Client: How does a binder grip a helical surface where glutamates and an aspartate lie among leucines and prolines? It must cover the greasy parts without stranding the charges. My target is a hemerythrin-like domain-containing protein from Sinorhizobium.

Target: MTRQQRAVVWAKPAKEVARRLHPHFVREEEFALPPLSLLGALATGKLAPGMTDVLALTDRLEAELSGMLGEHKEIVAALGDLVAAVKAENMPKYTVFAQKLVLHARTEEEVLYPAAILVGHYVKRVLGR

Starting nanobody: QVQLQESGGGLVQAGGSLTLSCAVSGLIFEIYVMGWFRQAPGKEREFVAAIRTLFGRTYYTDSVKGRFTISRDNAKNTVFLQMNSLKPEDTAVYYCAAALVGPSDRIRYPDSYKYWGQGTQVTVSS

This is the structural model for those sequences.
């Protein structure tokens, strides 16, 4: 295979990864990650009535959690396809990229999303009369 | 109590520059979208620019792209609008506004914004 023919083999999996990543990152920015910005204040006992505004975001995260996890599975699968397509070309930088994204997704699932949801539960309990 | 306080408006010649500021208090800045809208006499309020404060993603109406830059300083709860290459059609009252972080396709609508400043006049002479 020529270099140009091998590049064509990669283009479809790479575009699929990009196609899935962008709308997922937009959703994270919209509602999933901003509640974490309250952690510093909450950890030091600083409460403000305006913090209840965060519940619009954390309620949405709880409602859409299974969808967010499904998007992670699809992104991980697309990354696997990309790695398989580039492995014959000995291009290890794409494998490192994929490993970092998988770790990021796992960190969100195991730590960041639960923490954001707990922020909402805590705010509701202490401010949500 | 939420307060949005604009400053930096004034009279400037065409081709000139101004920087608008909006100081925000009484809300958790990082969970909001901050936006700038403008209203010329006899016209409806129109979207200019917005920024998601935590991650810094920005949005612009087409007529200001390349000329205006929205930015923020989260430590100071302040959003800025750098306006360069000003034209007479930029003349308007400019309003700072805040919305809860919401879908990107709704950022351009004034009805999405919960809190508003009183506005600052920008006048661009030819």
């Amino acid at each position: 295979m020529t270099r140009q023919q091998r590049a064509v083999v990669w283009a479809k999996p790479a575009k699929e990864v990009a196609r899935r990543l962008h709308p997922h990152f937009v959703r994270e920015e919209e509602f999933a990650l901003p509640p974490l910005s309250l952690l510093g204040a909450l950890a030091t006992g600083k409460l403000a009535p305006g913090m209840t505004d965060v519940l619009a975001l954390t309620d949405r995260l709880e409602a859409e959690l299974s969808g967010m996890l499904g998007e992670h599975k699809e992104i991980v699968a697309a990354l696997g396809d990309l790695v398989a397509a580039v492995k014959a070309e000995n291009m290890p930088k794409y494998t490192v990229f994929a490993q970092k994204l998988v770790l990021h997704a796992r960190t969100e699932e195991e730590v960041l999303y639960p923490a954001a949801i707990l922020v909402g539960h805590y705010v509701k309990r202490v401010l949500g009369r | 109590q939420v307060q949005l306080q604009e400053s930096g408006g004034g009279l400037v010649q065409a081709g000139g520059s101004l920087t608008l500021s909006c100081a925000v208090s009484g809300l958790i800045f990082e969970i909001y979208v901050m936006g700038w809208f403008r209203q010329a006499p006899g016209k409806e309020r129109e979207f200019v620019a917005a920024i998601r404060t935590l991650f810094g993603r920005t949005y612009y109406t087409d007529s200001v792209k390349g000329r205006f830059t929205i930015s923020r300083d989260n430590a100071k709860n302040t959003v800025f609008l750098q306006m360069n290459s000003l034209k007479p059609e930029d003349t308007a009252v400019y309003y700072c506004a805040a919305a809860l972080v919401g879908p990107s396709d709704r950022i351009r609508y004034p009805d999405s914004y919960k809190y508003w400043g009183q506005g600052t006049q920008v006048t661009v002479s030819s």

Consultant: The structures are computed, so every binding effect is a prediction, not a measurement. Numbering runs sequentially along each chain, without an antibody scheme. Initially, binder Ile28, Ile31, Leu54 and Phe55 cover nonpolar patches, while binder Arg57 pairs with target Glu29, and binder Tyr32 and Lys114 engage target Asp53.

Client: Does leucine 54 to valine, with phenylalanine 55 to isoleucine, weaken or strengthen binding?

Consultant: It weakens predicted binding. These CDR2 residues originally cover target Glu29, Leu33 and Pro34. Smaller, beta-branched replacements may fit poorly, but the mutant has no reliable pose to inspect.

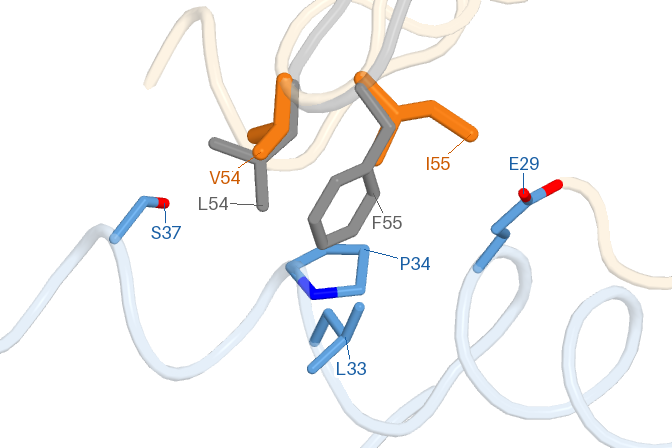
Leucine 54 to valine and phenylalanine 55 to isoleucine, with old side chains gray, new ones orange, and target Glu29, Leu33 and Pro34 blue. Each close-up shows one of several predicted models, with close polar atoms joined by dashes; the text follows the consensus of the predictions, so the two can differ.

Client: Does isoleucine 28 to arginine, with valine 101 to serine, make a better or worse binder?

Consultant: A far better one, as modelled, and it becomes the incumbent. Position 28 still touches target Leu38 and Met51. In CDR3, Ser101 keeps valine's contact with target Leu57 and adds hydrogen bonds to the backbone of target Glu29 and Glu30. Those bonds plausibly help, though the edits arrive together.

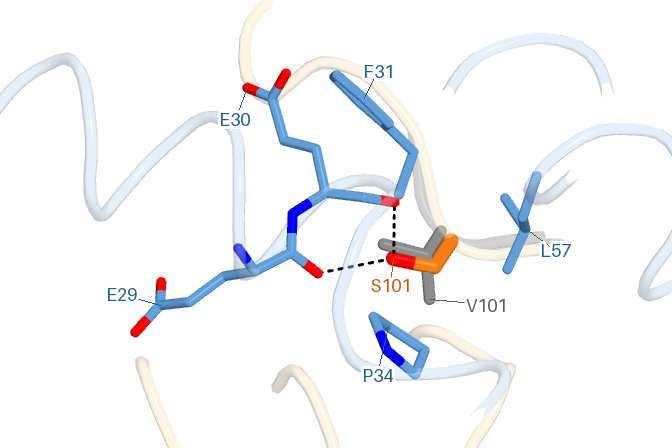
Valine 101 to serine, beside target Glu29, Glu30 and Leu57.

Client: What happens with leucine 54 to lysine plus serine 101 to leucine?

Consultant: Predicted binding goes down. Lys54 trades target Leu33 for a hydrogen bond to target Ser37. Leu101 rests against target Ala56 and Leu57, but has no hydroxyl to bond with the backbone.

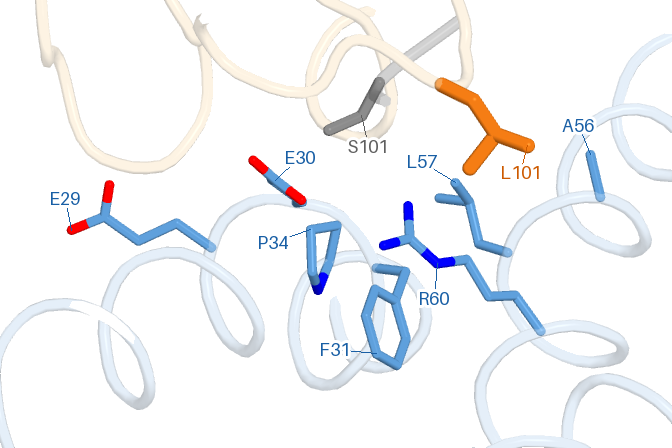
Serine 101 to leucine, beside target Glu29, Glu30, Ala56 and Leu57.

Client: True or false: the tyrosine 115 to tryptophan mutant should roughly match the incumbent?

Consultant: False; it is predicted to bind better, and we keep it. Either CDR3 ring only grazes target Asp53, so direct contacts don't explain this. Elsewhere, binder Phe55 gains packing and binder Ser104 gains a hydrogen bond to target Glu30, while binder Lys114 loses its salt bridge.

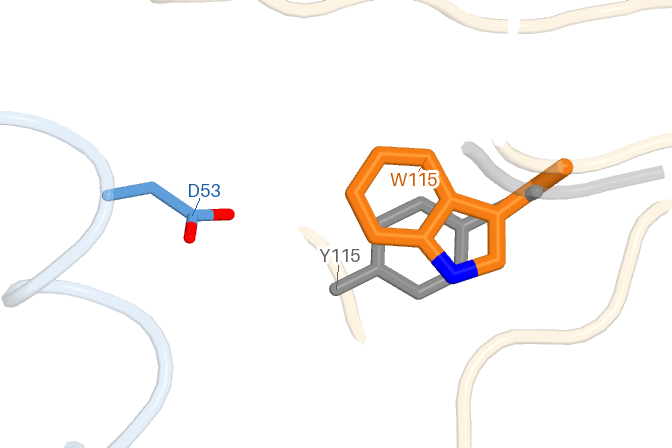
Tyrosine 115 to tryptophan, beside target Asp53.

Client: Does glutamate 30 to serine, with arginine 52 to glycine, weaken or strengthen binding?

Consultant: It greatly weakens predicted binding, leaving the pose uncertain. In the incumbent, binder Glu30 touches target Ser37, and binder Arg52 lies against target Glu30. Removing a positive side chain beside that acid may be costly.

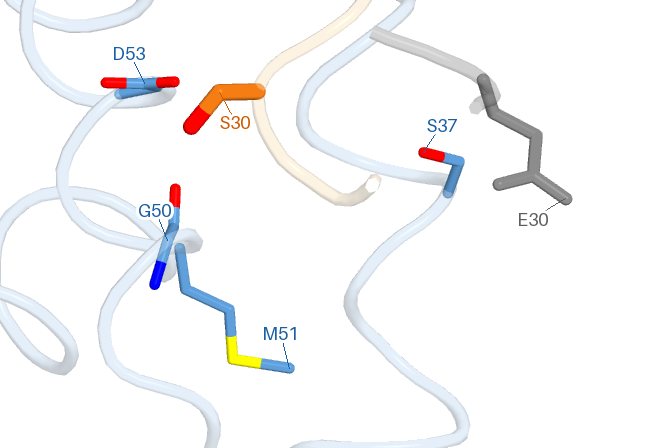
Binder glutamate 30 to serine, overlaid on the earlier pose near target Ser37.

Client: Is isoleucine 31 to tryptophan, with arginine 57 to asparagine, better or worse?

Consultant: Far worse, by prediction, with no dependable pose. Ile31 in CDR1 nestles among target Pro34, Asp53 and Val54, where tryptophan may be too bulky. Asparagine also cannot reproduce arginine's salt bridge to target Glu29.

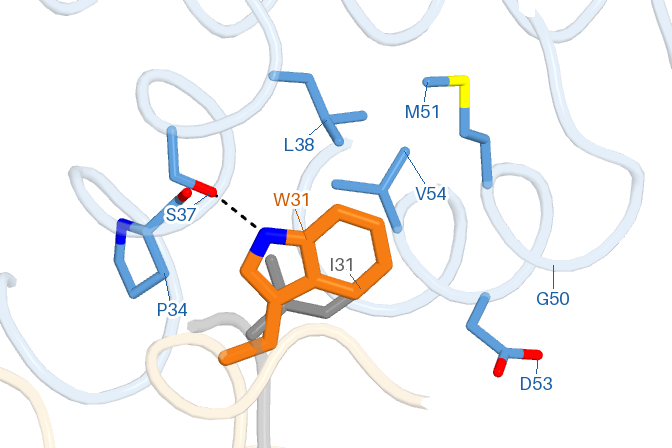
Isoleucine 31 to tryptophan, beside target Pro34, Asp53 and Val54.

Client: What happens with isoleucine 31 to lysine alone?

Consultant: Expected binding falls sharply, and no convincing pose emerges. Although target Asp53 is nearby, target Pro34 and Val54 probably call for a nonpolar partner.

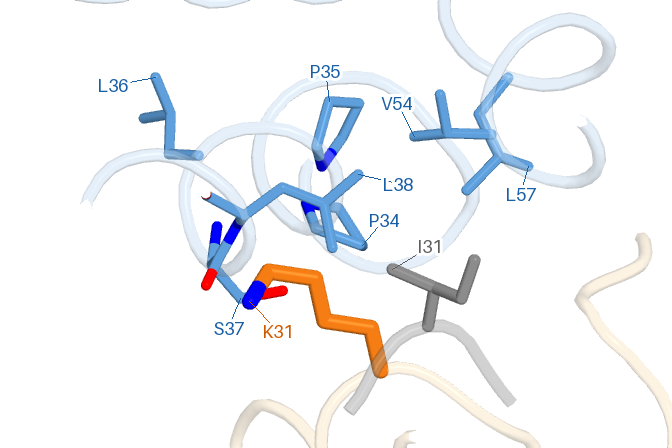
Isoleucine 31 to lysine, overlaid on the earlier pose near target Pro34 and Val54.

Client: True or false: tyrosine 32 to asparagine leaves predicted binding about equal?

Consultant: False; the mutant is predicted to bind worse. Tyr32 in CDR1 touches and hydrogen-bonds to target Asp53, whereas the shorter asparagine meets target Pro34. The pose shifts, and neighbouring binder residues lose contacts with target Ser37 and Leu38.

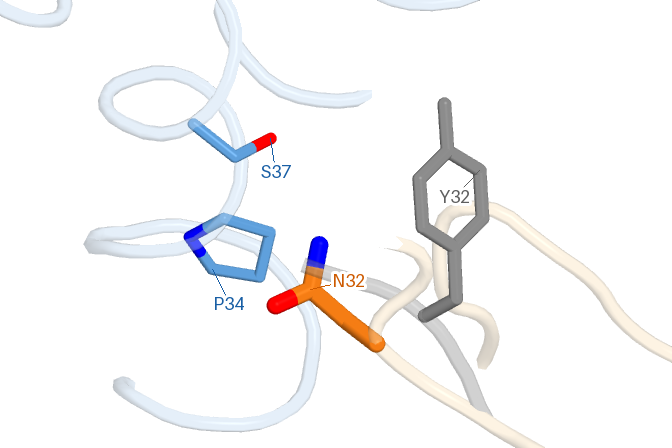
Tyrosine 32 to asparagine near target Pro34 and Ser37, with the old binder overlaid on the new pose.

Client: Does reverting arginine 28 to isoleucine weaken or strengthen binding?

Consultant: It strengthens modelled binding and carries forward. Ile28 keeps target Met51 but gives up target Leu38 and the hydrogen bond arginine now makes to target Ser37's backbone. Those losses don't explain a gain; perhaps methionine prefers a nonpolar neighbour. This points to Ser101 as the source of the earlier paired improvement.

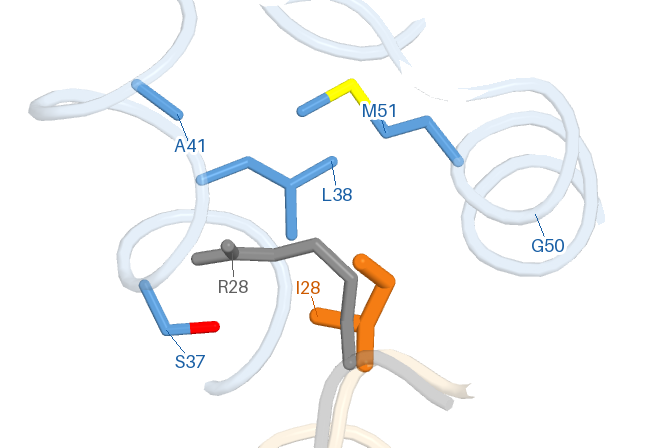
Arginine 28 to isoleucine, beside target Ser37, Leu38 and Met51.

Client: Does tyrosine 32 to histidine, with serine 101 to valine, make a better or worse binder?

Consultant: A far worse one, by prediction. His32 scarcely reaches target Asp53, and Val101 leans on target Leu57 instead of bonding to the backbone. Both positions lose hydrogen bonds, so either could be responsible.

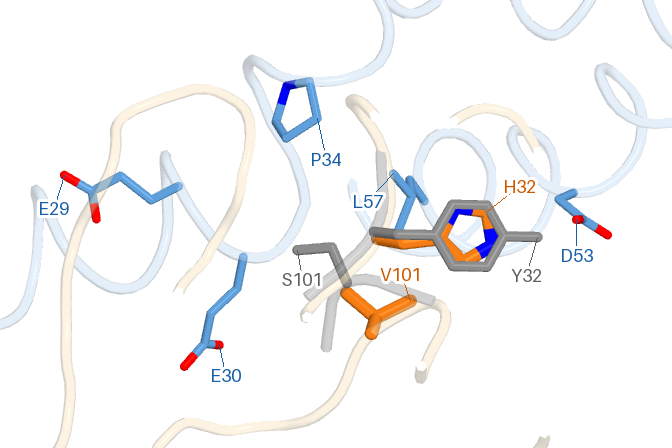
Tyrosine 32 to histidine and serine 101 to valine, beside target Glu29, Glu30, Asp53 and Leu57.

Client: What happens with glutamate 30 to serine plus leucine 100 to glutamine?

Consultant: Computed binding goes down. Binder Ser30 hydrogen-bonds to target Ser37, and binder Gln100 to target Asp53's backbone. However, leucine's contact with target Leu57 disappears, as does binder Ser101's bond to target Glu29. New hydrogen bonds apparently need not repay what they displace.

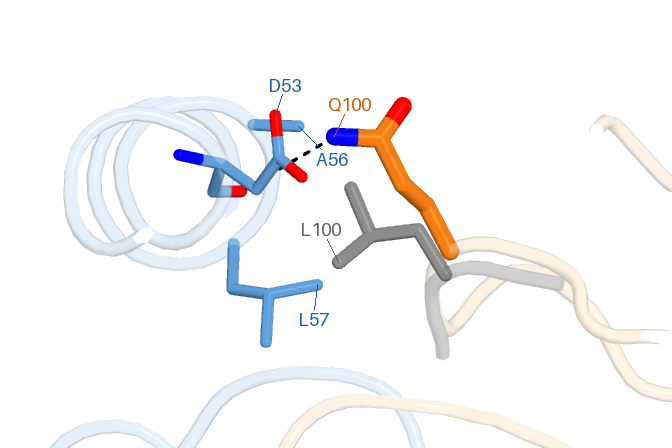
Leucine 100 to glutamine, beside target Asp53, Ala56 and Leu57.

Client: True or false: the isoleucine 28 to valine mutant should roughly match the incumbent?

Consultant: True, predicted binding is about equal. Both side chains reach target Met51, so the extra carbon seems dispensable. The incumbent keeps Ile28.

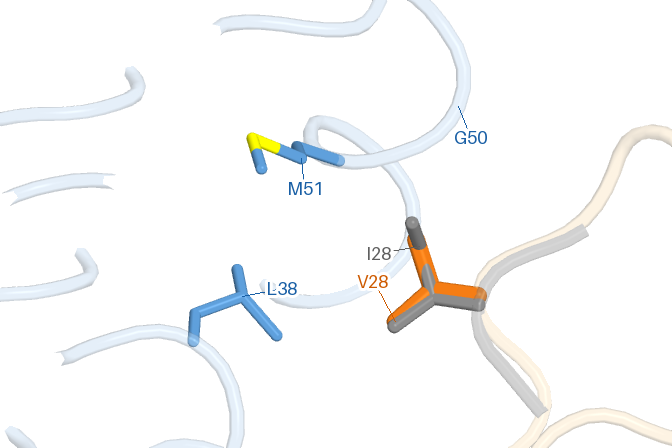
Isoleucine 28 to valine, beside target Leu38, Gly50 and Met51.

Client: Does phenylalanine 55 to leucine, with serine 101 to phenylalanine, weaken or strengthen binding?

Consultant: It severely weakens predicted binding, and the mutant cannot be placed reliably. One edit removes the ring lying against target Glu29 and Leu33. The other puts a ring where serine bonds to the target backbone, possibly crowding it.

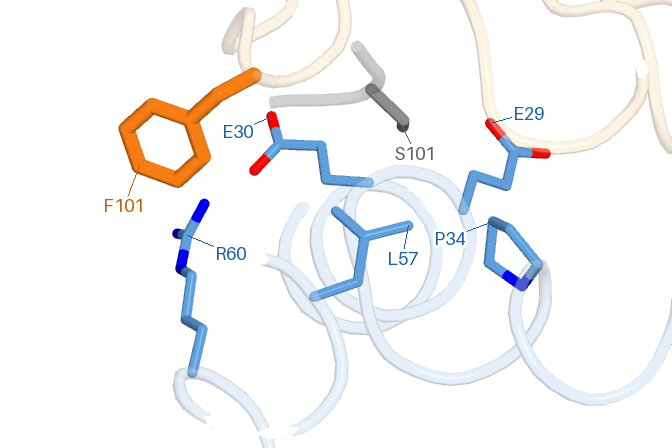
Serine 101 to phenylalanine, beside target Glu29, Glu30 and Leu57.

Client: Is isoleucine 31 to leucine, with proline 103 to arginine, better or worse?

Consultant: Better, as modelled, and both edits stay. Leu31 retains target Pro34, Asp53 and Val54, while Arg103 in CDR3, like proline, only brushes target Glu30 and Arg60. Binder Ile28 gains packing against target Gly50, and binder Tyr32 against target Asp53. CDR1 may sit more snugly, but neither edit earns separate credit.

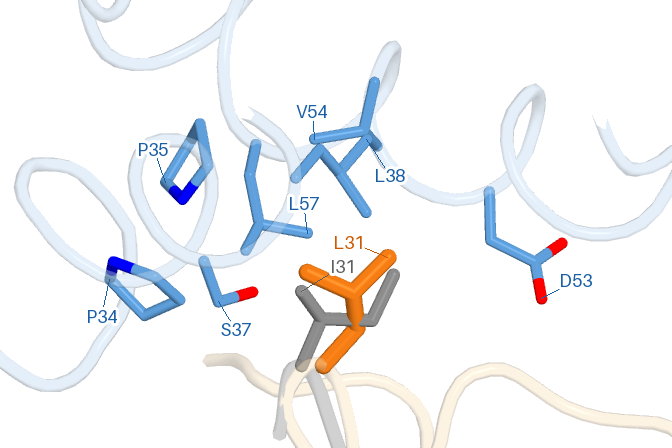
Isoleucine 31 to leucine, beside target Pro34, Asp53 and Val54.

Client: What happens with arginine 52 to histidine?

Consultant: Predicted binding goes down. Arginine extends from CDR2 to lie against target Glu30, whereas histidine hardly reaches target Glu29 or Glu30. Being shorter and mostly neutral, it probably suits this acidic pair less well.

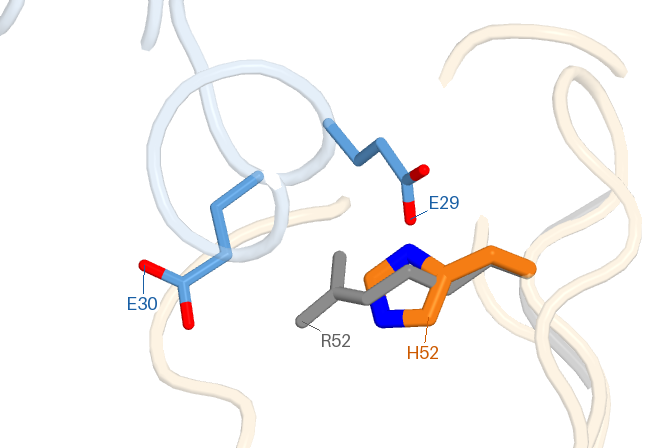
Arginine 52 to histidine, beside target Glu29 and Glu30.

Client: True or false: serine 101 to aspartate leaves predicted binding about equal?

Consultant: False; the mutant is expected to bind worse. Asp101 touches target Leu57 and forms a salt bridge with target Arg60, but the backbone bonds vanish. A carboxylate cannot donate hydrogen bonds as a hydroxyl does, which may outweigh the new charge pair.

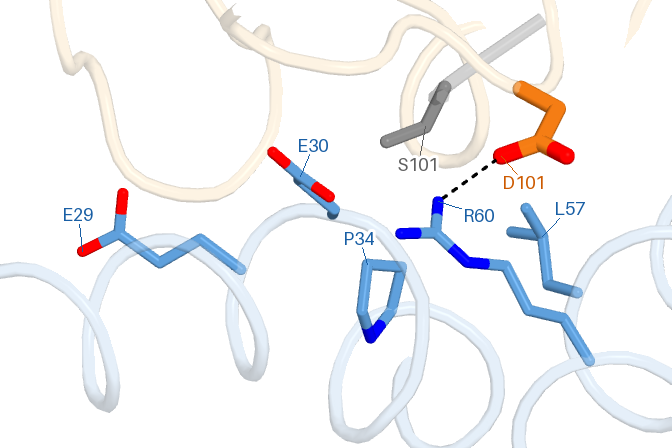
Serine 101 to aspartate, beside target Glu29, Glu30, Leu57 and Arg60.

Client: Does leucine 100 to phenylalanine, with glycine 102 to serine, weaken or strengthen binding?

Consultant: It greatly weakens computed binding. Phe100 adds target Val54 to leucine's contacts, and Ser102 hydrogen-bonds to target Arg60, which glycine only skims. Yet binder Leu31 and Tyr32 lose packing against target Asp53. The ring may crowd CDR1, or CDR3 may need glycine's flexibility.

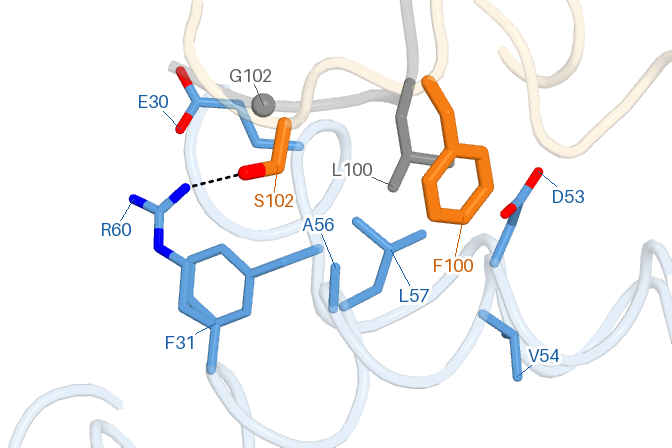
Leucine 100 to phenylalanine and glycine 102 to serine, beside target Asp53, Val54, Leu57 and Arg60.

Client: Does serine 101 to alanine make a better or worse binder?

Consultant: A worse one, by prediction. Alanine touches target Leu57 but loses the backbone bonds to target Glu29 and Glu30. Since only the hydroxyl is removed, this is the cleanest evidence that small size alone is insufficient.

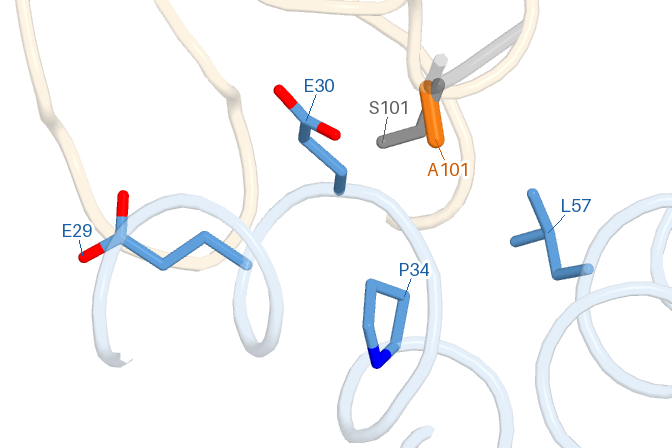
Serine 101 to alanine, beside target Glu29, Glu30 and Leu57.

Client: Which design is best overall?

Consultant: The one carrying isoleucine 31 to leucine, valine 101 to serine, proline 103 to arginine and tyrosine 115 to tryptophan. It is predicted to bind far better than the start, with a confidently modelled interface.

Final nanobody: QVQLQESGGGLVQAGGSLTLSCAVSGLIFELYVMGWFRQAPGKEREFVAAIRTLFGRTYYTDSVKGRFTISRDNAKNTVFLQMNSLKPEDTAVYYCAAALSGRSDRIRYPDSYKWWGQGTQVTVSS

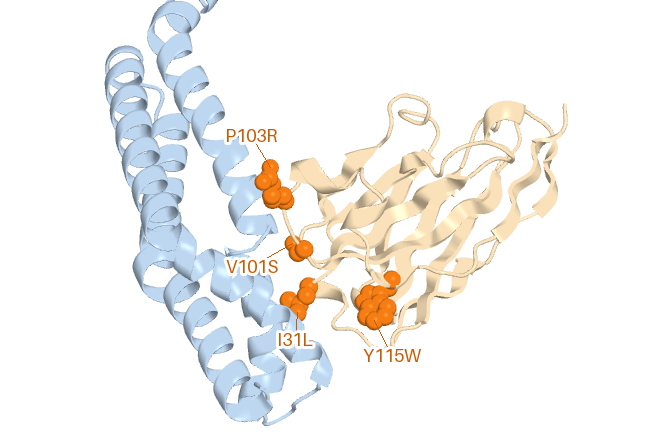
The final complex, with the target pale blue, the binder pale orange and side chains differing from the start as orange spheres.

Client: So what does this target want from a binder?

Consultant: Around target Glu29 and Glu30, the predictions favor binder Ser101 bonding to the backbone and a long, positive side chain at binder position 52, accompanied by binder Arg57 and Ser104. Around target Pro34, Asp53 and Val54, they favor a medium aliphatic residue at binder position 31, with binder Tyr32 reaching the aspartate. Isoleucine or valine at binder position 28 suits target Met51.

Binder Leu54, Phe55 and Leu100 supply further packing, though their individual importance, like that of binder Arg57 and Arg103, is unresolved. Binder Trp115 is favored for unclear reasons. On the binder, the predictions argue against lysine at 31, shortening 32 or 52, and trading the hydroxyl at 101 for packing or a salt bridge. Paired edits also suggest caution with large rings at 31, 100 and 101.